An arginine projects from a helix of the target, a PHP domain-containing protein, offering a partner both a positive charge and a long stem to lie against. The site also includes a strand edge and several nonpolar patches.

Target sequence: MIDLHCHSIFSDGELIPSELIRRLEVMEYRACAITDHADASNLDIIVPRMVKVAAEINRHSRTKLIPGIELTLVAPELISTLVRMCRSVTMYPRSSSSTTPLTKSV

Starting minibinder, 75 residues: QEREYFRRVLRSAREAVEGKDDAAPFEVSDSEQEAIEEALELAREQGARMLIIVQPVRDASGRPTVRVSIFFVEN

Predicted complex (target, then binder):
């Protein structure tokens, strides 16, 4: 079972992504797309964070998270601009090849 | 009127991916989840980073409207 239209606390849902995926995992879903409502006001916040948390969740969860957004009530003329913004915020260089140590704890 | 709005949204989304290799071919989906699932698999195989789906849907009051979804694809 797959659900391609879920909302988290990033928009009008109630759950953070990890909790949402955990509940769907208990219900034996194979995948879920979290497509929170977005426009120019929040796209740059949601998209990078959802992509990052999906990569983390998908290493261990049986239910796979597909990161996404829903463009809500935007003028048709603005869609290309919002797509360019998505393109821009997802071009962040991968840092996993860096040898820089993480902040340590005791 | 709603059909014209849908066609304007669809046209704008197609223009957004035109000539770019980083987005999958734009898909118009009715409500069939299988078509979206197949589009996601194809986007991944082609090395695209995004899939844009334009769907005719109904709002809470039953009026026709359009949902635009962007799925971000690992490659």
């Amino acid at each position: 079972m797959i659900d391609l239209h879920c909302h988290s606390i990033f928009s009008d849902g109630e759950l953070i992504p990890s909790e949402l995926i955990r509940r769907l995992e208990v219900m034996e879903y194979r995948a879920c797309a979290i497509t929170d409502h977005a426009d120019a006001s929040n796209l740059d916040i949601i998209v990078p964070r959802m992509v990052k948390v999906a990569a983390e969740i998908n290493r261990h969860s049986r239910t796979k998270l597909i990161p996404g957004i829903e463009l809500t009530l935007v003028a048709p003329e603005l869609i290309s601009t919002l797509v360019r913004m998505c393109r821009s915020v997802t071009m962040y260089p991968r840092s996993s090849s860096s040898t820089t140590p993480l902040t340590k704890s005791v | 009127q709603e059909r014209e709005y849908f066609r304007r949204v669809l046209r704008s989304a197609r223009e957004a991916v035109e000539g770019k290799d980083d987005a999958a071919p734009f898909e118009v989906s009715d409500s069939e989840q299988e078509a979206i699932e197949e589009a996601l698999e194809l986007a991944r195989e082609q090395g695209a980073r995004m899939l844009i789906i334009v769907q005719p849907v109904r709002d809470a009051s039953g009026r026709p409207t359009v949902r635009v979804s962007i799925f971000f694809v690992e490659n």

All structures and affinity changes here come from computational modelling, and none has been measured.

That arginine is target Arg87. The binder's third strand pairs with the target backbone at Pro67, Ile69 and Leu71, its first helix lies along target Pro76 to Arg87, and its second helix meets the target's N-terminus.

## Round 1: First helix

The edit p.Ala16Gly is expected to leave affinity about the same. Losing the methyl removes packing against target Ser80 and Val83, while the backbone hydrogen bond to Arg87 survives. The pose shifts and binder Glu18 gains a salt bridge to target Arg87, perhaps compensating. The start remains the running best.

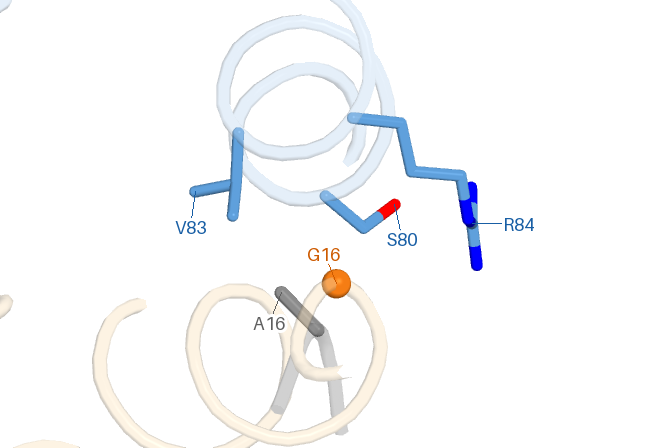
The p.Ala16Gly site, with the old residue gray, the new one orange, and target Ser80, Val83 and Arg84 blue. Here and below, any dashes link polar atoms that lie close in one sampled model; a bond that most other predictions lack is treated as absent in the text.

## Round 2: Second helix

No appreciable affinity change is expected from p.Ile36Val, which is not kept. Both branched side chains rest on target Leu4, so isoleucine's extra carbon appears dispensable.

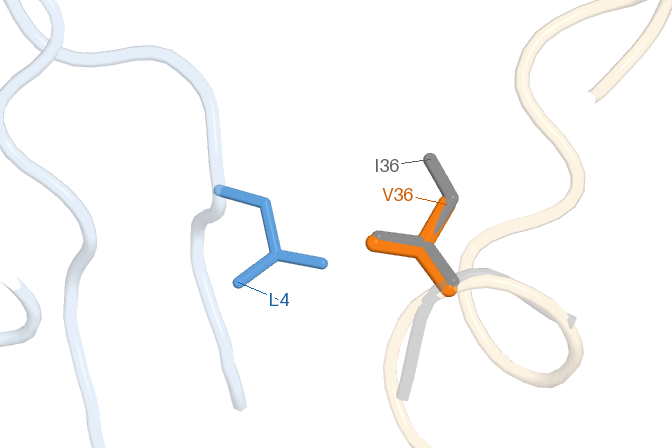
The edit p.Ile36Val beside target Leu4.

## Round 3: Polar groups

Together, p.Val9Ser/p.Met50Gln/p.Phe71Tyr are expected to reduce affinity and are discarded. In the first helix, serine gives up most of valine's contact with target Pro76 and Ile79. In the second strand, glutamine hydrogen-bonds to target Arg87, where methionine packed. The third-strand tyrosine adds a bond to the backbone of target Leu4. The pose shifts, costing binder Ala16 its bond to target Arg87, and no single edit can be blamed.

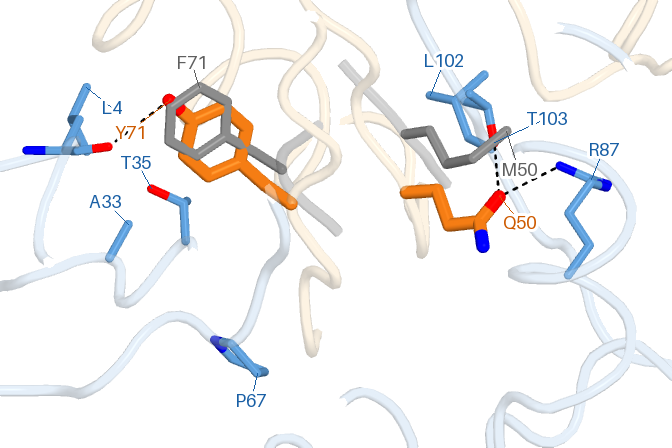
The edits p.Met50Gln/p.Phe71Tyr with target Leu4, Ala33, Thr35 and Arg87.

## Round 4: An aromatic ring

With p.Leu40Phe, affinity is expected to hold level, so leucine stays. This second-helix leucine only grazes target Leu4 and Ile66, whereas the ring settles against Ile66. Losses elsewhere, including binder Phe72 against target Ile69, may offset that contact.

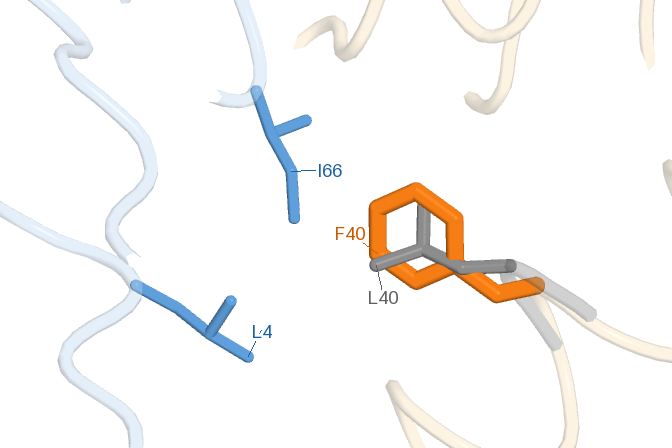
The edit p.Leu40Phe near target Leu4 and Ile66.

## Round 5: Hydroxyls and a charge

The combination p.Tyr5Phe/p.Arg67Ala/p.Phe72Tyr is expected to reduce affinity and is dropped. Either ring at binder position 5 covers target Pro76. On the third strand, alanine still touches target Glu70 but loses arginine's hydrogen bond and packing with His5. Binder Tyr72 bonds to the backbone of target Cys86 but leaves Ile69, and the pose shifts. A hydroxyl may suit this nonpolar pocket poorly, though the lost arginine could matter as much.

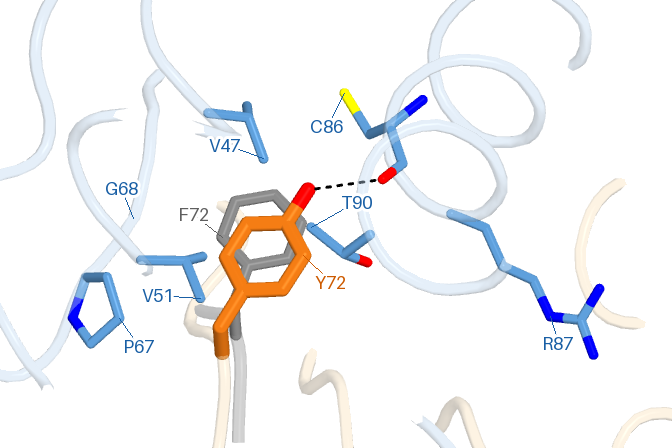
The edit p.Phe72Tyr among target Val47, Val51, Pro67 and Cys86.

## Round 6: Around the arginine

Introducing p.Lys20Trp/p.Asp22Tyr/p.Met50Arg is expected to reduce affinity, and the running best stands. In a shifted pose, the loop tryptophan reaches target Val83, but tyrosine forfeits aspartate's salt bridge to target Arg87. Binder Arg50 scarcely meets that arginine, against which methionine had packed. Removing an acid and placing a cation near a positive residue is plausibly unfavorable.

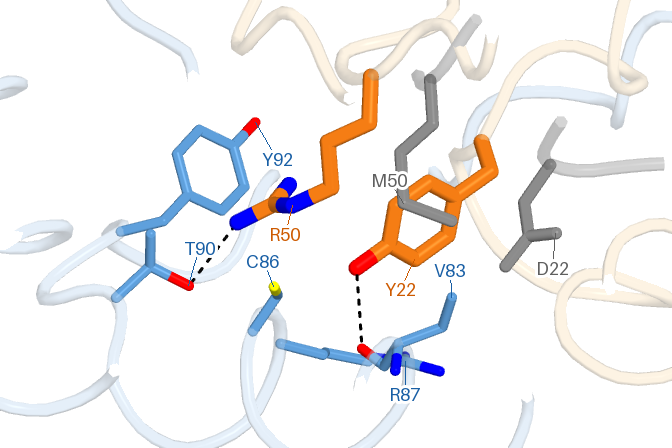
The edits p.Asp22Tyr/p.Met50Arg with target Val83, Cys86 and Arg87.

## Round 7: Helix and sheet

The set p.Ala16Gly/p.Met50Gln/p.Thr65Val is expected to enhance affinity and becomes the running best. Glycine keeps the backbone bond to target Arg87, while glutamine trades methionine's packing for a hydrogen bond to the backbone of target Val83. On the third strand, valine brushes target Thr72 and Leu73, where threonine had no stable contact. The glycine was neutral alone and the glutamine appeared in a losing set, so the benefit may depend on context.

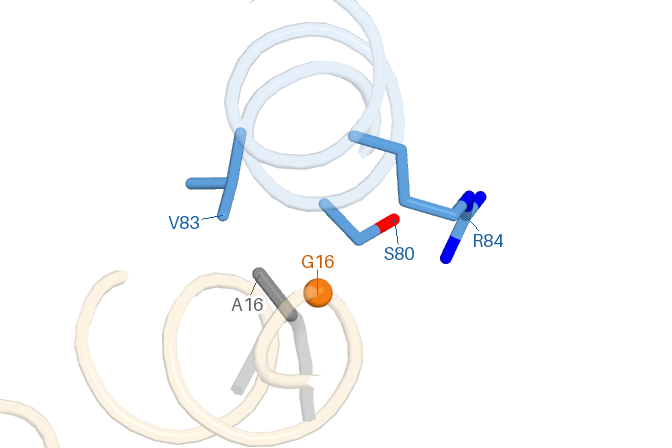
The edit p.Ala16Gly by target Ser80, Val83 and Arg84, with the old binder overlaid on the new pose.

## Round 8: Hydroxyls and an amide

Affinity is expected to stay much the same with p.Val9Ser/p.Phe71Tyr/p.Glu74Gln, and none is retained. Serine again withdraws from target Pro76 and Ile79. Tyrosine and the near-terminal glutamine add hydrogen bonds to the target backbone at Leu4 and Val51, respectively. Such bonds must repay the cost of shedding water, which may limit their value.

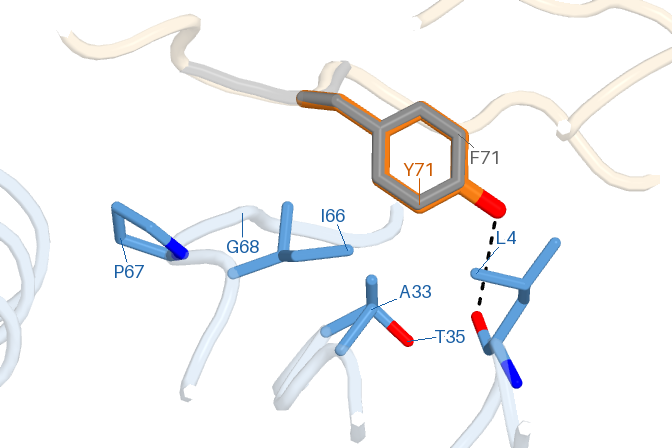
The edit p.Phe71Tyr with target Leu4, Ala33, Thr35 and Ile66.

## Round 9: Loops and third strand

Combining p.Lys20Glu/p.Glu32Ser/p.Phe71Tyr/p.Val73Ile is expected to enhance affinity, and all four carry forward. Unlike lysine, binder Glu20 lies against target Arg87, although binder Asp22 loses its salt bridge there. Tyrosine preserves the ring's packing on target Ala33, Thr35 and Ile66 and bonds to the Leu4 backbone. Binder loop positions 32 and 73 make no lasting contact before or after. The charge reversal plausibly suits the arginine, but its share is not isolated.

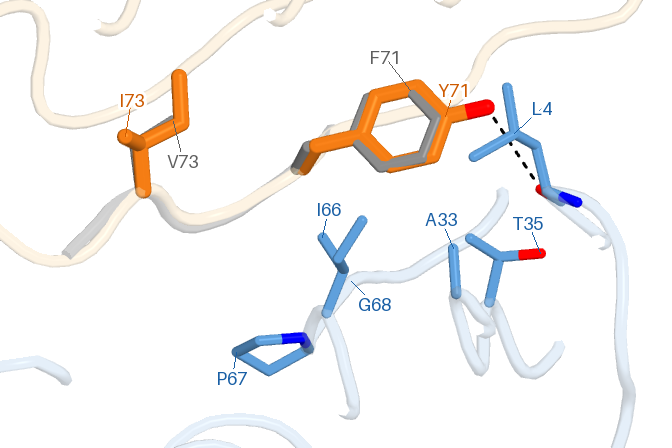
The edits p.Phe71Tyr/p.Val73Ile with target Leu4, Thr35, Ile66 and Pro67.

## Round 10: Serine alone

By itself, p.Val9Ser is expected to make little difference to affinity, and valine stays. Packing on target Pro76 and Ile79 fades, but binder Val68 now meets target Ile79, possibly filling in.

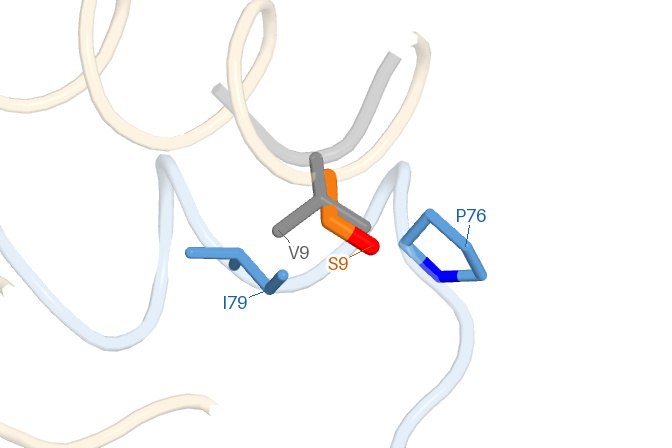
The edit p.Val9Ser facing target Pro76 and Ile79.

## Round 11: Near the C-terminus

For p.Glu74Gln, expected affinity is essentially unchanged, and the edit is set aside. The neutral amide leans on target Pro67 where glutamate had no stable partner, but this peripheral contact seems to add little.

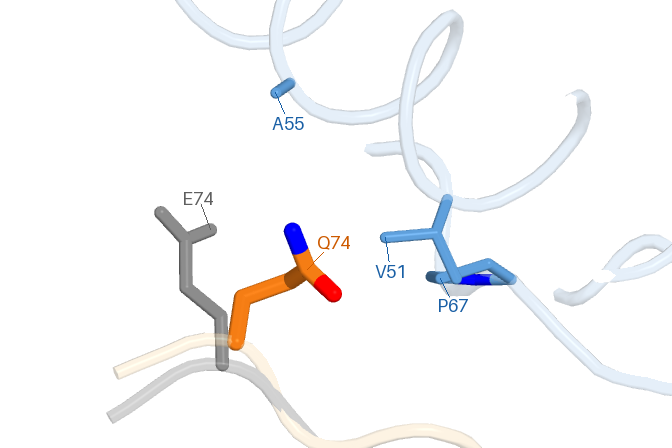
The edit p.Glu74Gln near target Val51, Ala55 and Pro67.

## Round 12: Near the N-terminus

The edit p.Tyr5Thr is expected neither to enhance nor to reduce affinity appreciably, so tyrosine remains. Threonine hardly reaches target Pro76, which the ring covered. A new salt bridge from binder Glu20 to target Arg87 may balance the loss.

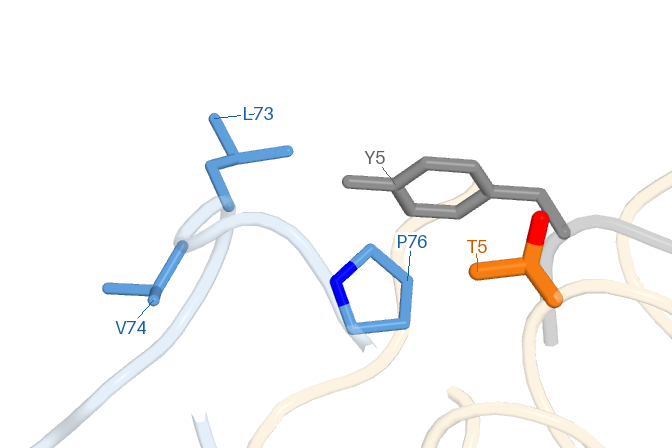
The edit p.Tyr5Thr beside target Leu73, Val74 and Pro76.

## Round 13: Across the interface

With p.Ala13Glu/p.Arg49Trp/p.Ile70Leu/p.Phe72His, a large reduction in affinity is expected, and all are rejected. Glutamate loses alanine's faint touch on target Ile79, while the loop tryptophan gains packing around target Arg87 and Met91. Both strand residues keep their backbone bonds, but leucine moves from target Ile69 and Val83 to Cys86 and Thr90. Histidine, smaller and more polar than phenylalanine, abandons target Val47, Gly68, Ile69 and Cys86.

The pose shifts, and binder Arg8 loses its hold on target Pro76 and Glu77. A poorly filled pocket is one likely contributor: strand pairing alone appears insufficient.

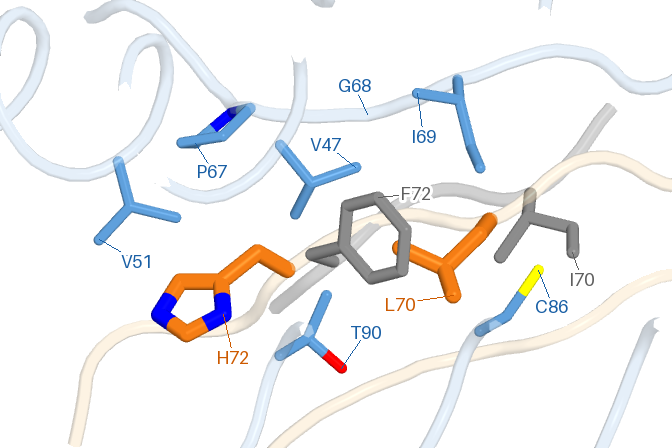
The edits p.Ile70Leu/p.Phe72His among target Val47, Val51, Ile69 and Cys86.

## Round 14: First strand

The single edit p.Pro25Val is expected to enhance affinity and joins the running best. Neither residue makes steady contact with the target, so direct contacts cannot explain this. Valine favors strands and restores a backbone NH, perhaps steadying the sheet. Elsewhere, binder Glu20 gains a salt bridge to target Arg87, and binder Gln33 and Gln50 bond to the target backbone at Leu4 and Val83.

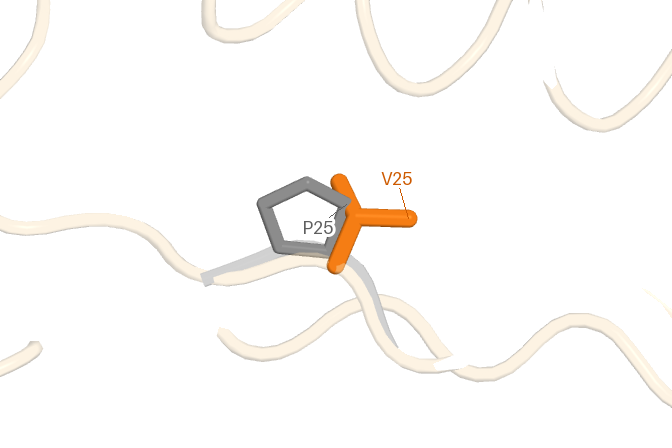
The edit p.Pro25Val, with no target residue near enough to draw.

## Round 15: Scattered positions

Little change in affinity is expected from p.Ile36Val/p.Pro64Leu/p.Glu74Gln, which are left behind. Valine maintains isoleucine's contact with target Leu4, and glutamine merely skims target Val51 and Pro67. Binder position 64, on the third strand, stays off the interface, suggesting that replacing a strand proline is no general recipe.

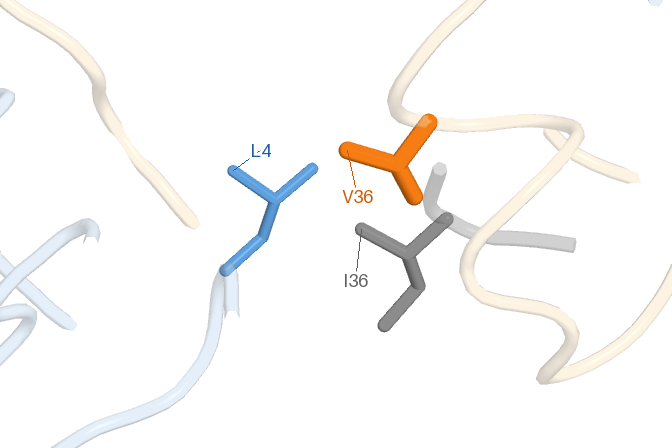
The edit p.Ile36Val against target Leu4.

## Round 16: Threonine revisited

On this running best, p.Tyr5Thr is again expected to leave affinity level and is not adopted. Contact with target Pro76 dwindles and binder Val9 slips off target Ile79, suggesting a tolerant patch.

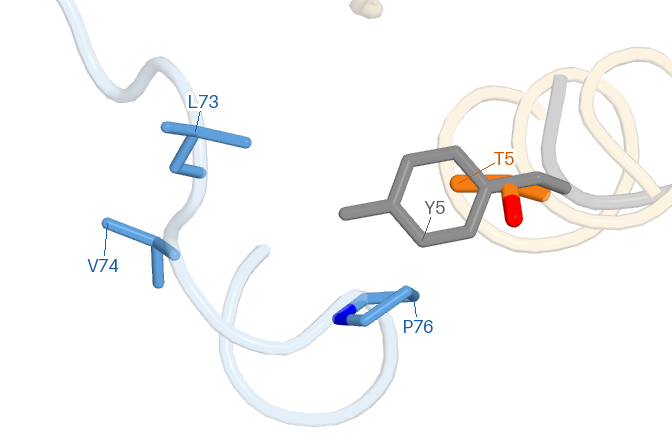
The edit p.Tyr5Thr with target Leu73, Val74 and Pro76.

## Round 17: Helix and loops

Expected affinity holds about steady with p.Val9Ser/p.Asp30Gly/p.Glu74Gln, so the running best is unchanged. Serine loosens contact with target Pro76 and Ile79, as binder Val68 again reaches the latter. Binder loop position 30 has no regular partner either way, and glutamine only grazes target Val51 and Pro67.

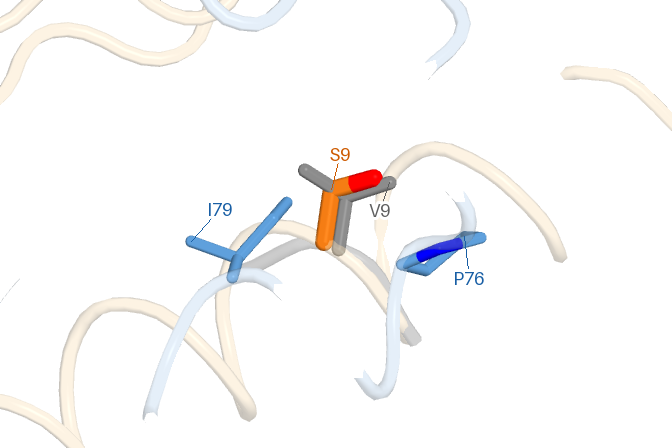
The edit p.Val9Ser next to target Pro76 and Ile79.

## What the predictions favor

The overall best carries the edits of rounds 7, 9 and 14. Its interface is modelled with confidence, and its predicted affinity is far above that of the start.

Final sequence: QEREYFRRVLRSAREGVEGEDDAAVFEVSDSSQEAIEEALELAREQGARQLIIVQPVRDASGRPVVRVSIYFIEN

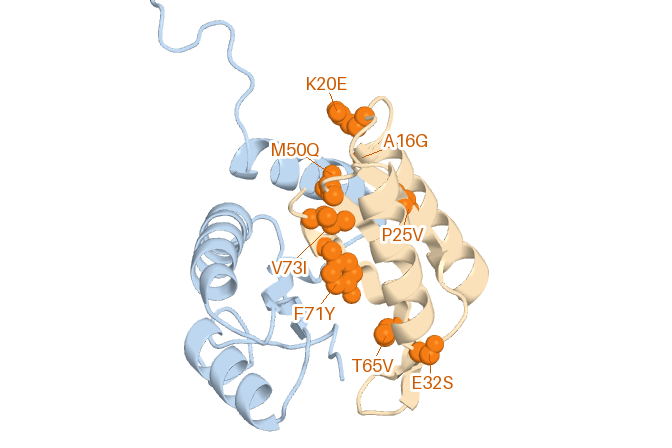
The final complex, with the target pale blue, the binder pale orange and side chains that differ from the start as orange spheres.

The predictions favor a paired strand through binder Val68, Ile70 and Phe72, with nonpolar side chains and a phenyl ring in the pocket lined by target Val47, Val51, Ile69 and Cys86. Alongside, binder Tyr71 combines packing with a bond to the target backbone, and binder Arg67 engages target His5 and Glu70.

Around target Arg87, they favor an acid and a neutral amide, here binder Glu20 and Gln50, with a small residue at binder position 16, although the gains arrive in groups. The only isolated gain is valine at binder position 25, away from the interface. Binder positions 5, 9 and 36 tolerate smaller side chains.

The changes to avoid, inferred from combined edits, are polar rings at binder position 72, truncation of binder Arg67, and trading negative for positive charge near target Arg87.